Fitting an antibody to the surface of a chagasin domain

The surface this antibody covers has two parts: a loop near the target's N terminus, rich in prolines and acidic residues, and a neighbouring set of strands where lysines and glutamates surround a small hydrophobic patch. The target is a chagasin domain-containing protein of the I42 proteinase inhibitor family, and the binder is an antibody Fv. Every structure and binding outcome here is computed, and none is measured.

The target sequence: MSFYNDPEIPIKVILGQTFTISLESIPSTGYTWEANYDSTVIELLKPQRFVPNTSAVGGSGLELFDFQTKQHGKTQIKMKMQREWEETPKEVKIFEVHIE

The starting design: VH: QVQLQQSDAELVKPGASVKISCKASGYTVTDYVMHWAKQKPEQGLEWIGYIVAEYGFTKYNEKFKGKATLTADKSSSTAYMQLNSLTSEDSAVYFCKREGFDHWGQGTTLTVSS VL: DIQMTQSPASLSVSVGETVTITCRASENILGYLAWYQQKQGKSPQLLVYAASNLADGVPSRFSGSGSGTQYSLKINSLQSEDFGSYYCQHSRNDPRTFGGGTRLEIK

The two are predicted to dock like this:
Amino acid sequence: MSFYNDPEIPIKVILGQTFTISLESIPSTGYTWEANYDSTVIELLKPQRFVPNTSAVGGSGLELFDFQTKQHGKTQIKMKMQREWEETPKEVKIFEVHIE
Amino acid sequence: QVQLQQSDAELVKPGASVKISCKASGYTVTDYVMHWAKQKPEQGLEWIGYIVAEYGFTKYNEKFKGKATLTADKSSSTAYMQLNSLTSEDSAVYFCKREGFDHWGQGTTLTVSS
Amino acid sequence: DIQMTQSPASLSVSVGETVTITCRASENILGYLAWYQQKQGKSPQLLVYAASNLADGVPSRFSGSGSGTQYSLKINSLQSEDFGSYYCQHSRNDPRTFGGGTRLEIK
Repeated sequence: MSFYNDPEIPIKVILGQTFTISLESIPSTGYTWEANYDSTVIELLKPQRFVPNTSAVGGSGLELFDFQTKQHGKTQIKMKMQREWEETPKEVKIFEVHIE
Repeated sequence: QVQLQQSDAELVKPGASVKISCKASGYTVTDYVMHWAKQKPEQGLEWIGYIVAEYGFTKYNEKFKGKATLTADKSSSTAYMQLNSLTSEDSAVYFCKREGFDHWGQGTTLTVSS
Repeated sequence: DIQMTQSPASLSVSVGETVTITCRASENILGYLAWYQQKQGKSPQLLVYAASNLADGVPSRFSGSGSGTQYSLKINSLQSEDFGSYYCQHSRNDPRTFGGGTRLEIK
């Protein structure tokens, strides 16, 4: 399973494979990542997971988004870091996914 | 073929403003993040910020807040950077860069001369 | 902000030699490091991403390595088209800072 965190890098996967987007966050601030994607092409397997950074003060860690591919082709996963009650994100990352 | 075509070089006086354009072709401008960078001749590069044209969302390097304003026009597929209150320290080459697959504009040289 | 210290600032070498350029980050950047080549008068072009992956179309004589705070770009068997400037950049967080650059000149 490959982990992806840099939108400059295309996610190249084979149909039926899973992959993980891994993004830093500090959930205690109220900011979390949300994924927007075409559910006919890829599927988020479970609610995102959070892995704390045990050496970090303040509860930082990684949000992990596990996806499984459903169709051949190209699609995007748009990641926005925001608070649930706010309309403006703090950060946006757009990943290109190529499914062969 | 993806291309980013920037506006021509500018020669301006201190205190003026300038708006540099970056016209995207070969892809949908709303699908990717657009970054901007500054490079003084024969010196390092500085990241200015980015815009997500789909939402009009911008993020800036704190050093450039108040100096730079990033916008985009979806209908013309063009991103813009406006630089205000120009001084000689703003003389540089400015680049737009699409996030994803390393596409850069050709650069726009700005000369601020009294 | 994470500061990138790049060395050497300039280097004069002959075709066929092996060159190593280094970047040190002021804190752990977890391999979120890119290397760019810039020819005079041109925009930067990506050589290496995620510390060690060659971008499409980059000759195999280029290689990146490193982890944590220490990273290197190596050019084996230097060719005349390799002269120019080289920059590292981290993408761990914002602002994405660049190293000061290395000007590679052919002796």

Numbering runs sequentially along each chain and follows no antibody scheme. Antibody residues are labelled heavy-chain or light-chain. Each variant is made from the working design, the best one so far, and compared with it.

We begin with heavy-chain Phe101Tyr in CDR-H3, where the phenylalanine rests against target Pro10, Glu96 and His98. The predicted change in binding is essentially none, so the edit is not kept. Tyrosine stays on Pro10 and His98 and hydrogen bonds to the histidine, while its backbone bonds to that of target Glu8. It also leaves Glu96, so gains and losses may cancel.

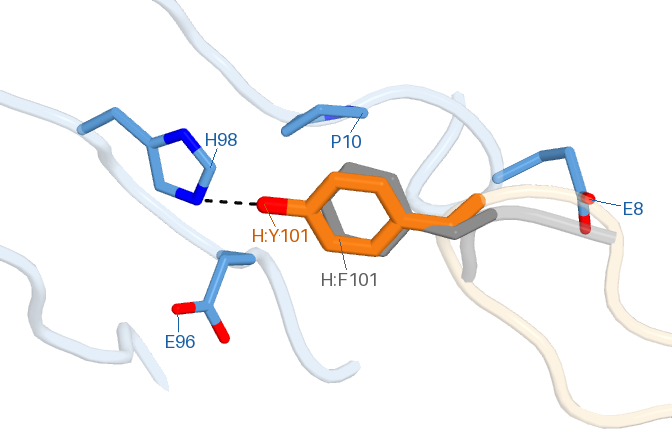
Heavy-chain Phe101Tyr beside target Glu8, Pro10, Glu96 and His98, with the old side chain gray, the new one orange and the target blue. Dashes in these pictures mark polar contacts in a single prediction; the text follows the consensus of the predictions, so the two can differ.

The next variant pairs heavy-chain Glu54Asp in CDR-H2 with light-chain Tyr32Met in CDR-L1. The glutamate forms a salt bridge with target Lys78, and the tyrosine lies against target Asn5 and hydrogen bonds to it. The pair is expected to weaken binding and is dropped. Aspartate keeps the salt bridge, while methionine touches Asn5 and Asp6 without the hydrogen bond. Heavy-chain Asp102 also loses its backbone bond to target Glu8. Those missing bonds may matter, but neither edit can be blamed alone.

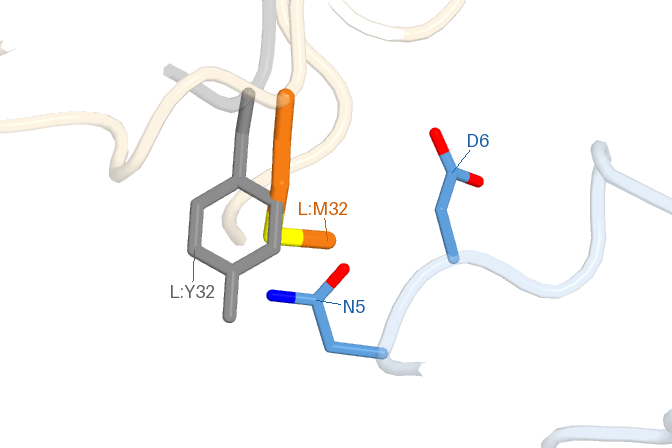
Light-chain Tyr32Met near target Asn5 and Asp6.

Heavy-chain Phe101Gly removes the ring that touches target Pro10, Glu96 and His98. With this edit, the modelled complex holds about as well as before, and the working design stands. Glycine offers only a backbone hydrogen bond to target Glu8, while heavy-chain Gly100 and Asp102 lose theirs. Since tyrosine and glycine both make little difference, the ring probably contributes less than its contacts suggest.

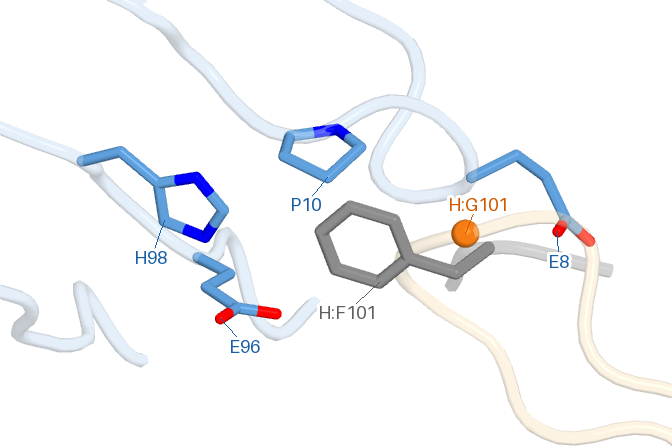
Heavy-chain Phe101Gly with target Glu8, Pro10, Glu96 and His98.

Heavy-chain Val52Leu lengthens a CDR-H2 side chain that sits on target Val92, in the hydrophobic patch. The takeaway is that predicted binding deteriorates sharply, and valine stays. The antibody can no longer be placed reliably on the target, so there are no new contacts to read. Valine is short and branches close to the backbone, and this spot may need that shape as much as its hydrophobicity.

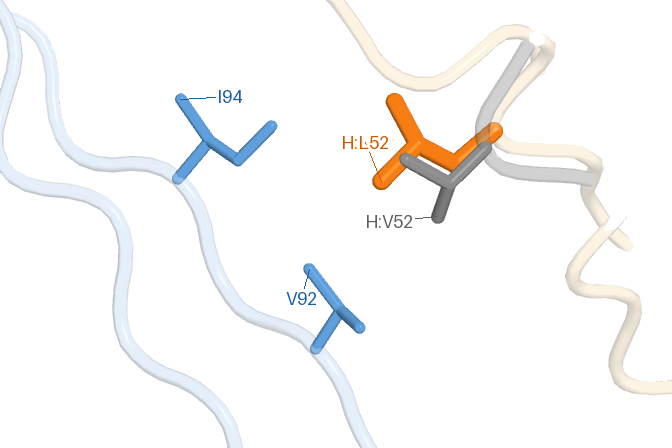
Heavy-chain Val52Leu near target Val92 and Ile94.

Further along CDR-H2 comes heavy-chain Phe57Leu. The phenylalanine spreads across target Thr88, Pro89, Lys90, Glu91 and Val92. The way I see it, this edit is a gain for predicted binding, and it enters the working design. Leucine covers only Lys90 through Val92, but heavy-chain Tyr55 now reaches target Pro89 and Val92. Some contact is lost elsewhere, including that of heavy-chain Val33 with target Ile94. The smaller side chain may let the loop settle better while still covering the nonpolar parts of the strand.

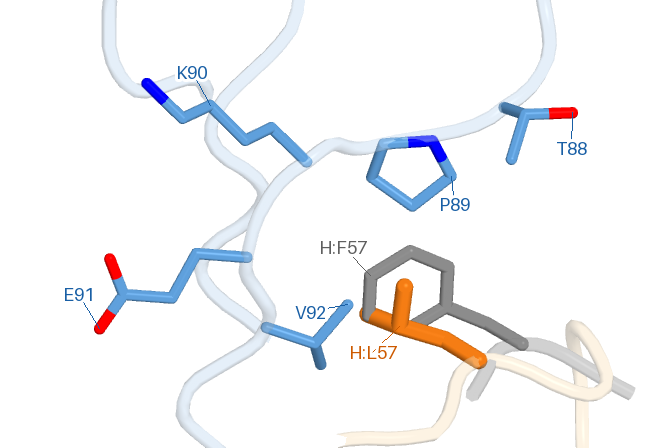
Heavy-chain Phe57Leu along target Thr88, Pro89, Lys90, Glu91 and Val92.

Heavy-chain Glu99Val changes a CDR-H3 residue that touches target Pro7 and Glu8, with its negative charge close to that of Glu8. Computed binding shows a large loss relative to the working design, and the edit is discarded. No dependable arrangement of the complex emerges. Removing a repulsion sounds helpful, so the glutamate may have a role that its target contacts do not reveal, perhaps in shaping the loop.

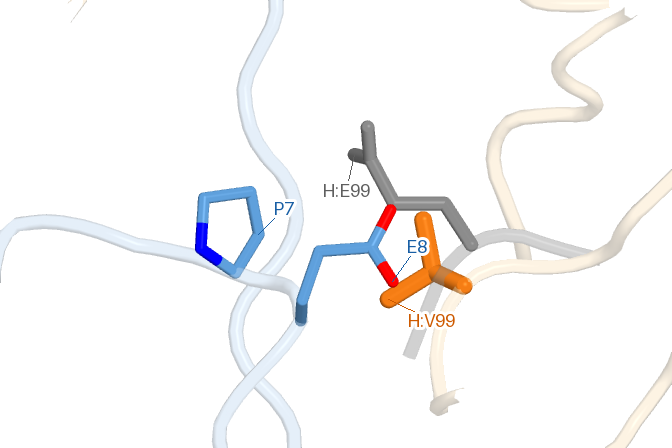
Heavy-chain Glu99Val beside target Pro7 and Glu8.

Next door, heavy-chain Gly100Leu adds a side chain to a residue whose only contact is a backbone hydrogen bond to target Glu8. The predicted change in binding is an increase, and the edit is carried forward. Leucine keeps that bond and nestles against target Glu8, Pro10 and Glu96, although heavy-chain Phe101 gives up a backbone bond to Glu8. It probably fills space that glycine leaves empty. Even an acidic surface can suit leucine, because proline rings and glutamate stems offer nonpolar carbon.

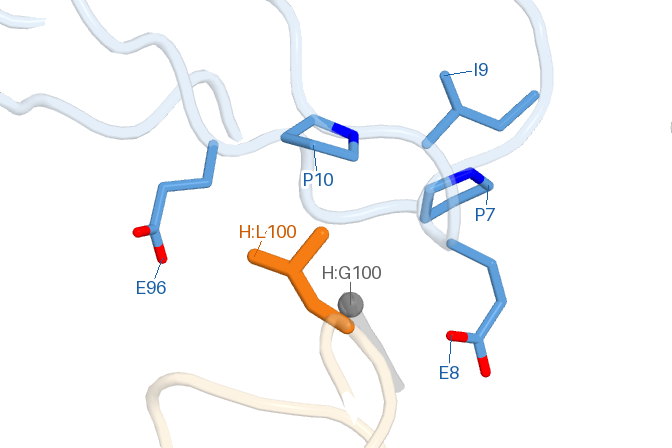
Heavy-chain Gly100Leu among target Glu8, Pro10 and Glu96.

Heavy-chain Leu57Gly comes together with light-chain Arg96Tyr in CDR-L3. The leucine covers target Lys90, Glu91 and Val92, while the arginine just grazes target Glu8. These edits are expected to weaken binding greatly, and both are left behind. The model cannot settle on a trustworthy complex. Stripping the strand of its cover could be responsible, as could removing a positive charge near the acidic loop.

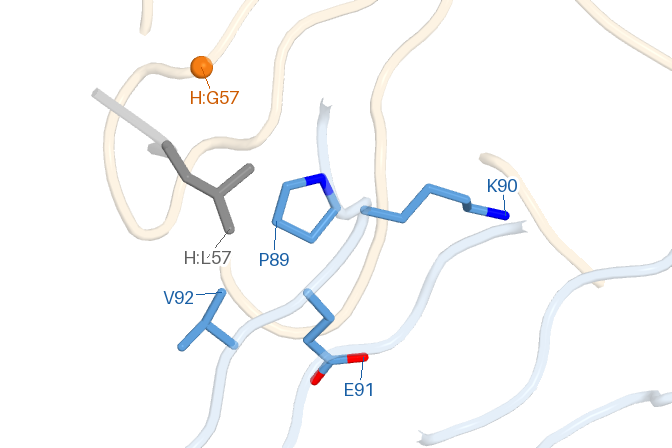
Heavy-chain Leu57Gly beside target Pro89, Lys90, Glu91 and Val92.

Heavy-chain Leu57Tyr puts a ring where leucine meets target Lys90 through Val92. Owing to this edit, the predicted complex weakens severely, so leucine remains. Tyrosine extends to Pro89 and hydrogen bonds to the backbone of Lys90. However, heavy-chain Tyr55 loses Pro89, and heavy-chain Asp31 loses a salt bridge with target Lys78. As with phenylalanine, the ring seems to take Pro89 from its neighbour. A new hydrogen bond need not make up for a disturbed fit.

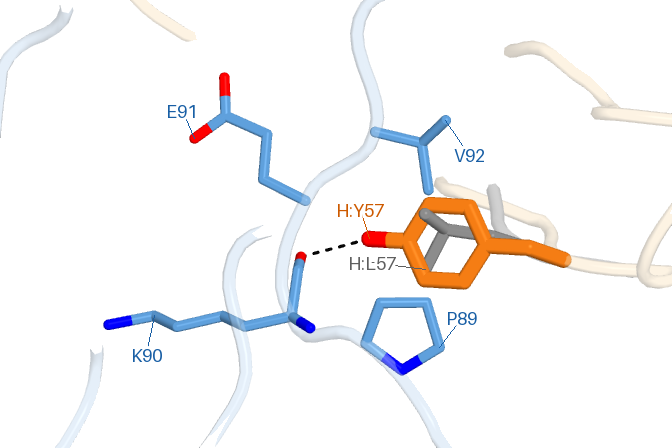
Heavy-chain Leu57Tyr against target Pro89, Lys90, Glu91 and Val92.

Another variant combines heavy-chain Leu57Phe and Leu100Pro. The first leucine lies along target Lys90 through Val92, and the second touches target Glu8, Pro10 and Glu96, with a backbone bond to Glu8. The upshot is that modelled binding deteriorates, and neither edit is kept. Phenylalanine reaches Pro89, and heavy-chain Tyr55 again loses it. Proline still touches Glu8 and Pro10, but the Glu96 contact and the hydrogen bond disappear, the latter plausibly because proline has no backbone NH to donate. Both edits may contribute.

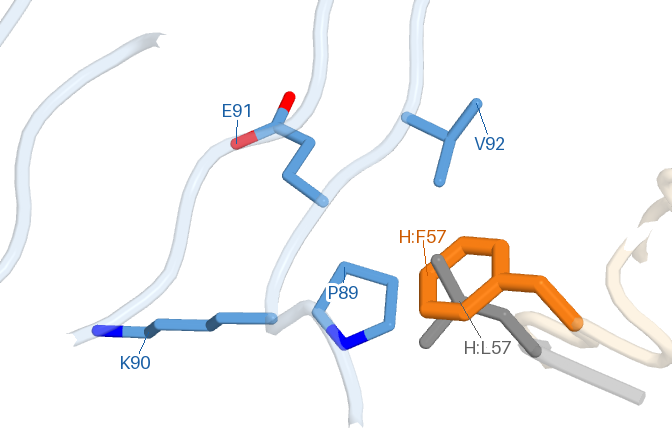
Heavy-chain Leu57Phe with target Pro89, Lys90, Glu91 and Val92.

Heavy-chain Glu99Tyr and Leu100Asn alter adjacent residues, the glutamate on target Pro7 and Glu8 and the leucine on target Glu8, Pro10 and Glu96. I read the prediction as a major loss for binding, and the working design is unchanged. Tyrosine still touches Pro7 and Glu8. Asparagine hydrogen bonds to the backbone of Pro7 but keeps none of leucine's contacts. Losing that nonpolar cover is a plausible cost, though it cannot be separated here from losing the glutamate.

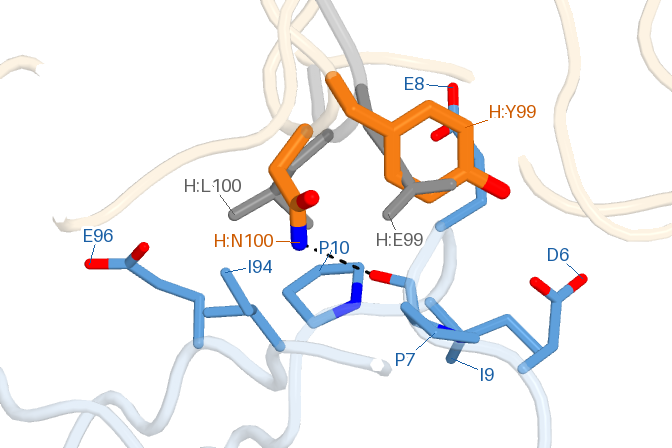
Heavy-chain Glu99Tyr and Leu100Asn near target Pro7, Glu8, Pro10 and Glu96.

Back in CDR-H2, heavy-chain Tyr55Gln replaces a ring that spans target Lys80, Pro89 and Val92. Predicted binding falls far below that of the working design, so tyrosine is retained. Glutamine touches only Pro89. A narrow, polar side chain probably cannot match a broad ring that lies across both a lysine stem and the hydrophobic patch.

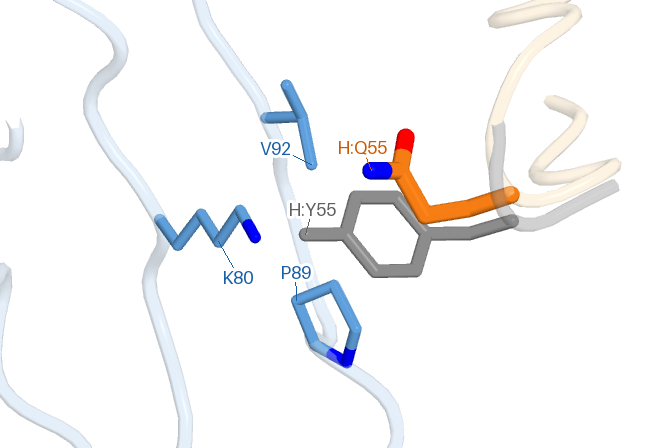
Heavy-chain Tyr55Gln with target Lys80, Pro89 and Val92.

Heavy-chain Val33Ile in CDR-H1 is paired with heavy-chain Glu99Asp. The valine only brushes target Ile94, and the glutamate leans on target Pro7 and Glu8. The computed change in binding is a decrease, and the pair is set aside. Isoleucine makes only glancing contact with target Val92 and Ile94. Aspartate keeps the like charge near Glu8 but no longer rests on the target loop. It may be too short, although the two effects are not separated.

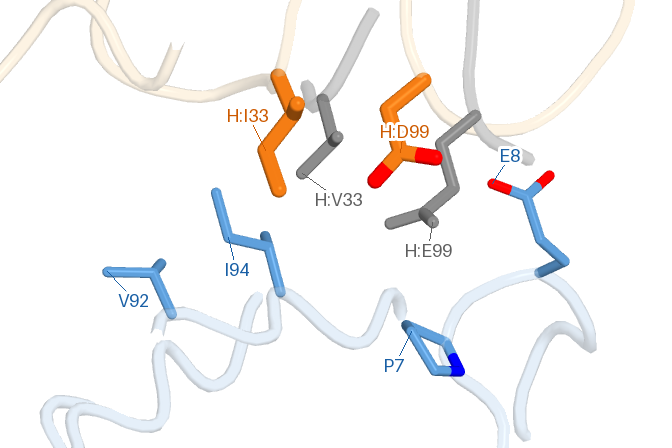
Heavy-chain Val33Ile and Glu99Asp near target Pro7, Glu8, Val92 and Ile94.

Heavy-chain Glu99Ile offers a branched hydrophobic side chain in place of the acid touching target Pro7 and Glu8. It is expected to weaken binding drastically and is not adopted. As with valine, the antibody's position becomes too uncertain to interpret. Trading this glutamate for a nonpolar residue seems to cost more than any relief from repulsion.

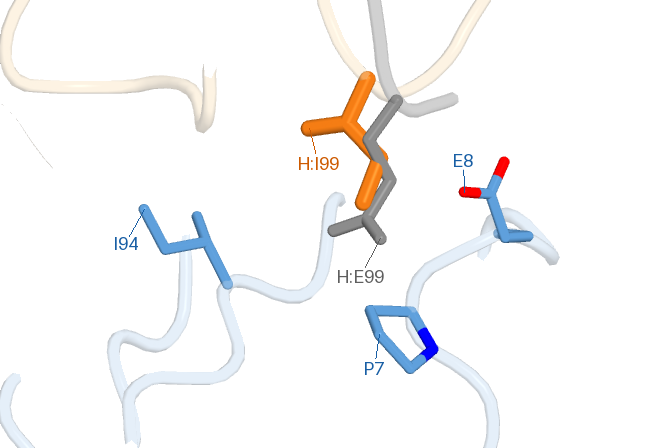
Heavy-chain Glu99Ile near target Pro7, Glu8 and Ile94.

Heavy-chain Val52Ser and Leu100Trp change the valine on target Val92 and the leucine on target Glu8, Pro10 and Glu96. With these edits, the modelled complex weakens dramatically, and the working design stays. There is no reliable structure to inspect. Serine may cover Val92 poorly, or tryptophan may be too large for its space, but the pair cannot tell us which.

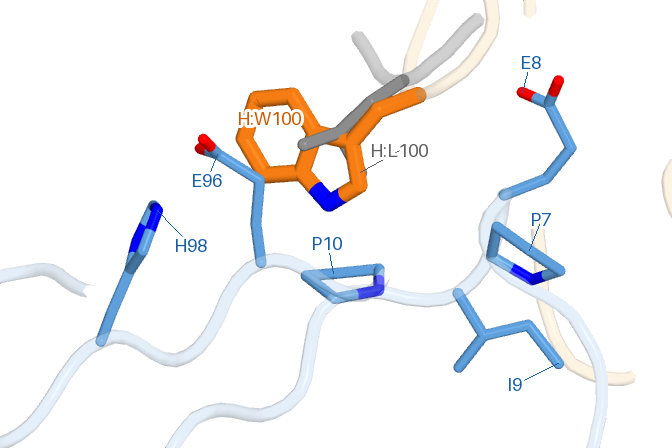
Heavy-chain Leu100Trp near target Glu8, Pro10, Glu96 and His98.

Light-chain Tyr32Trp enlarges a ring that, in the current working design, lies against target Asn5, Asp6 and Ile9. The takeaway is that predicted binding declines, so the edit is passed over. Tryptophan keeps those contacts and adds a hydrogen bond to Asn5. The contacts do not explain the loss, though extra bulk beside the loop is one possibility.

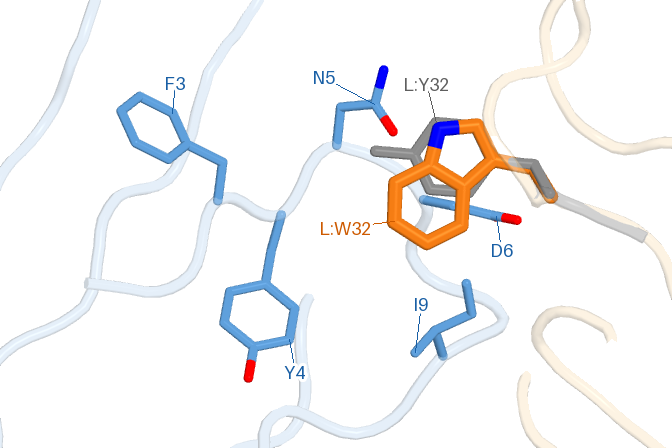
Light-chain Tyr32Trp beside target Asn5, Asp6 and Ile9.

Light-chain Tyr32Ser comes with light-chain Ser91Thr in CDR-L3. The tyrosine rests on target Asn5, Asp6 and Ile9, and the serine hydrogen bonds to Asp6. To my eye, the prediction is a gain for binding, and both edits join the working design. The new serine hydrogen bonds to Asp6, while threonine keeps its predecessor's bond to Asp6 and also touches target Glu8. Small hydroxyl side chains plausibly suit this exposed acid, but the credit belongs to the pair.

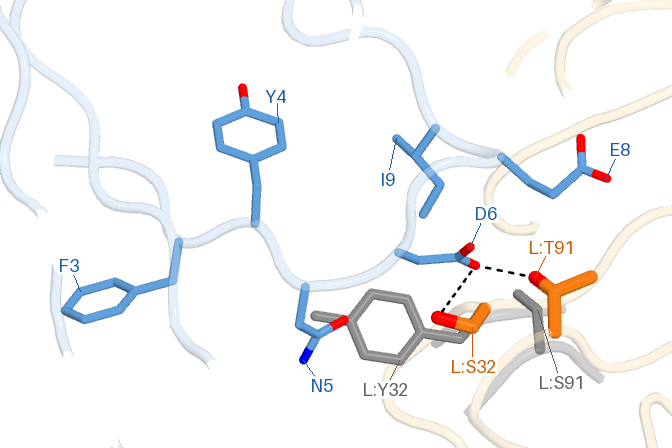
Light-chain Tyr32Ser and Ser91Thr around target Asn5, Asp6, Glu8 and Ile9.

Heavy-chain Glu99Tyr now appears on its own, replacing a glutamate that sits against the like-charged target Glu8. Computed binding shows a steep loss against the working design, and glutamate stays. Tyrosine touches target Pro7 and Glu8 and hydrogen bonds to the Glu8 backbone. Nearby, heavy-chain Phe101 gains contact with target Glu96 as heavy-chain Tyr32 loses some. These shifts hardly explain so large a drop, which again hints at a structural role for the glutamate.

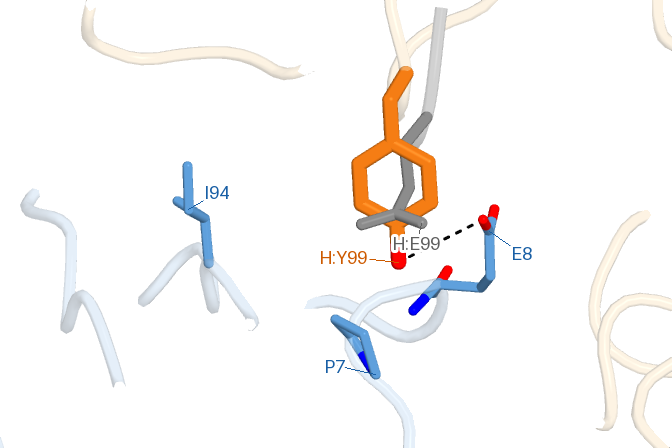
Heavy-chain Glu99Tyr near target Pro7, Glu8 and Ile94.

The best design overall carries heavy-chain Phe57Leu and Gly100Leu with light-chain Tyr32Ser and Ser91Thr. It is predicted to bind far better than the starting design, and its interface is modelled with confidence.

Its sequence: VH: QVQLQQSDAELVKPGASVKISCKASGYTVTDYVMHWAKQKPEQGLEWIGYIVAEYGLTKYNEKFKGKATLTADKSSSTAYMQLNSLTSEDSAVYFCKRELFDHWGQGTTLTVSS VL: DIQMTQSPASLSVSVGETVTITCRASENILGSLAWYQQKQGKSPQLLVYAASNLADGVPSRFSGSGSGTQYSLKINSLQSEDFGSYYCQHTRNDPRTFGGGTRLEIK

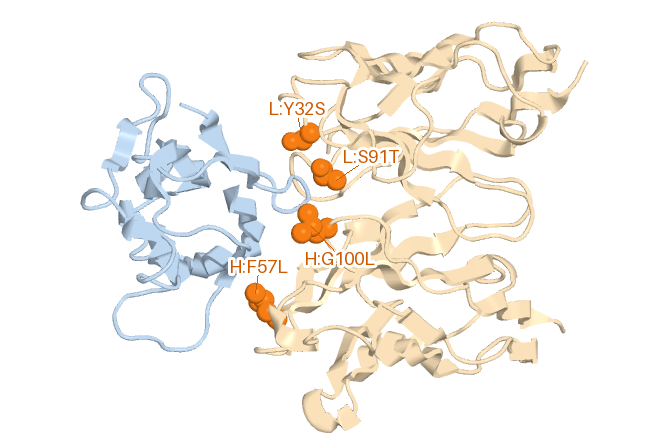
The whole final complex, with the target pale blue, the binder pale orange and the side chains that differ from the start as orange spheres.

On the target's strands, the predictions favor closely fitted nonpolar cover around Val92: compact valine at heavy-chain 52, a tyrosine ring at heavy-chain 55 and leucine at heavy-chain 57. Polar contacts surround this patch in the best model, with heavy-chain Asp31 meeting target Gln76 and Lys78, heavy-chain Tyr32 meeting target Glu96, and light-chain Arg92 meeting target Glu24.

On the N-terminal loop, they favor leucine at heavy-chain 100, lying on target Glu8, Pro10 and Glu96 with its backbone hydrogen bond intact. Heavy-chain Lys97 supplies a salt bridge to Glu8, and the combination of light-chain Ser32 and Thr91 offers small hydrogen-bonding partners to target Asp6. Heavy-chain 99 does best as glutamate despite the nearby like charge, while heavy-chain 101 tolerates both tyrosine and glycine.

The predictions argue against leucine at heavy-chain 52, glutamine at heavy-chain 55, rings at heavy-chain 57, hydrophobic or aromatic replacements at heavy-chain 99, and tryptophan at light-chain 32. Several of these add a hydrogen bond or remove a repulsion and still fare worse, so on this surface the fit of a whole loop appears to count for more than one attractive contact.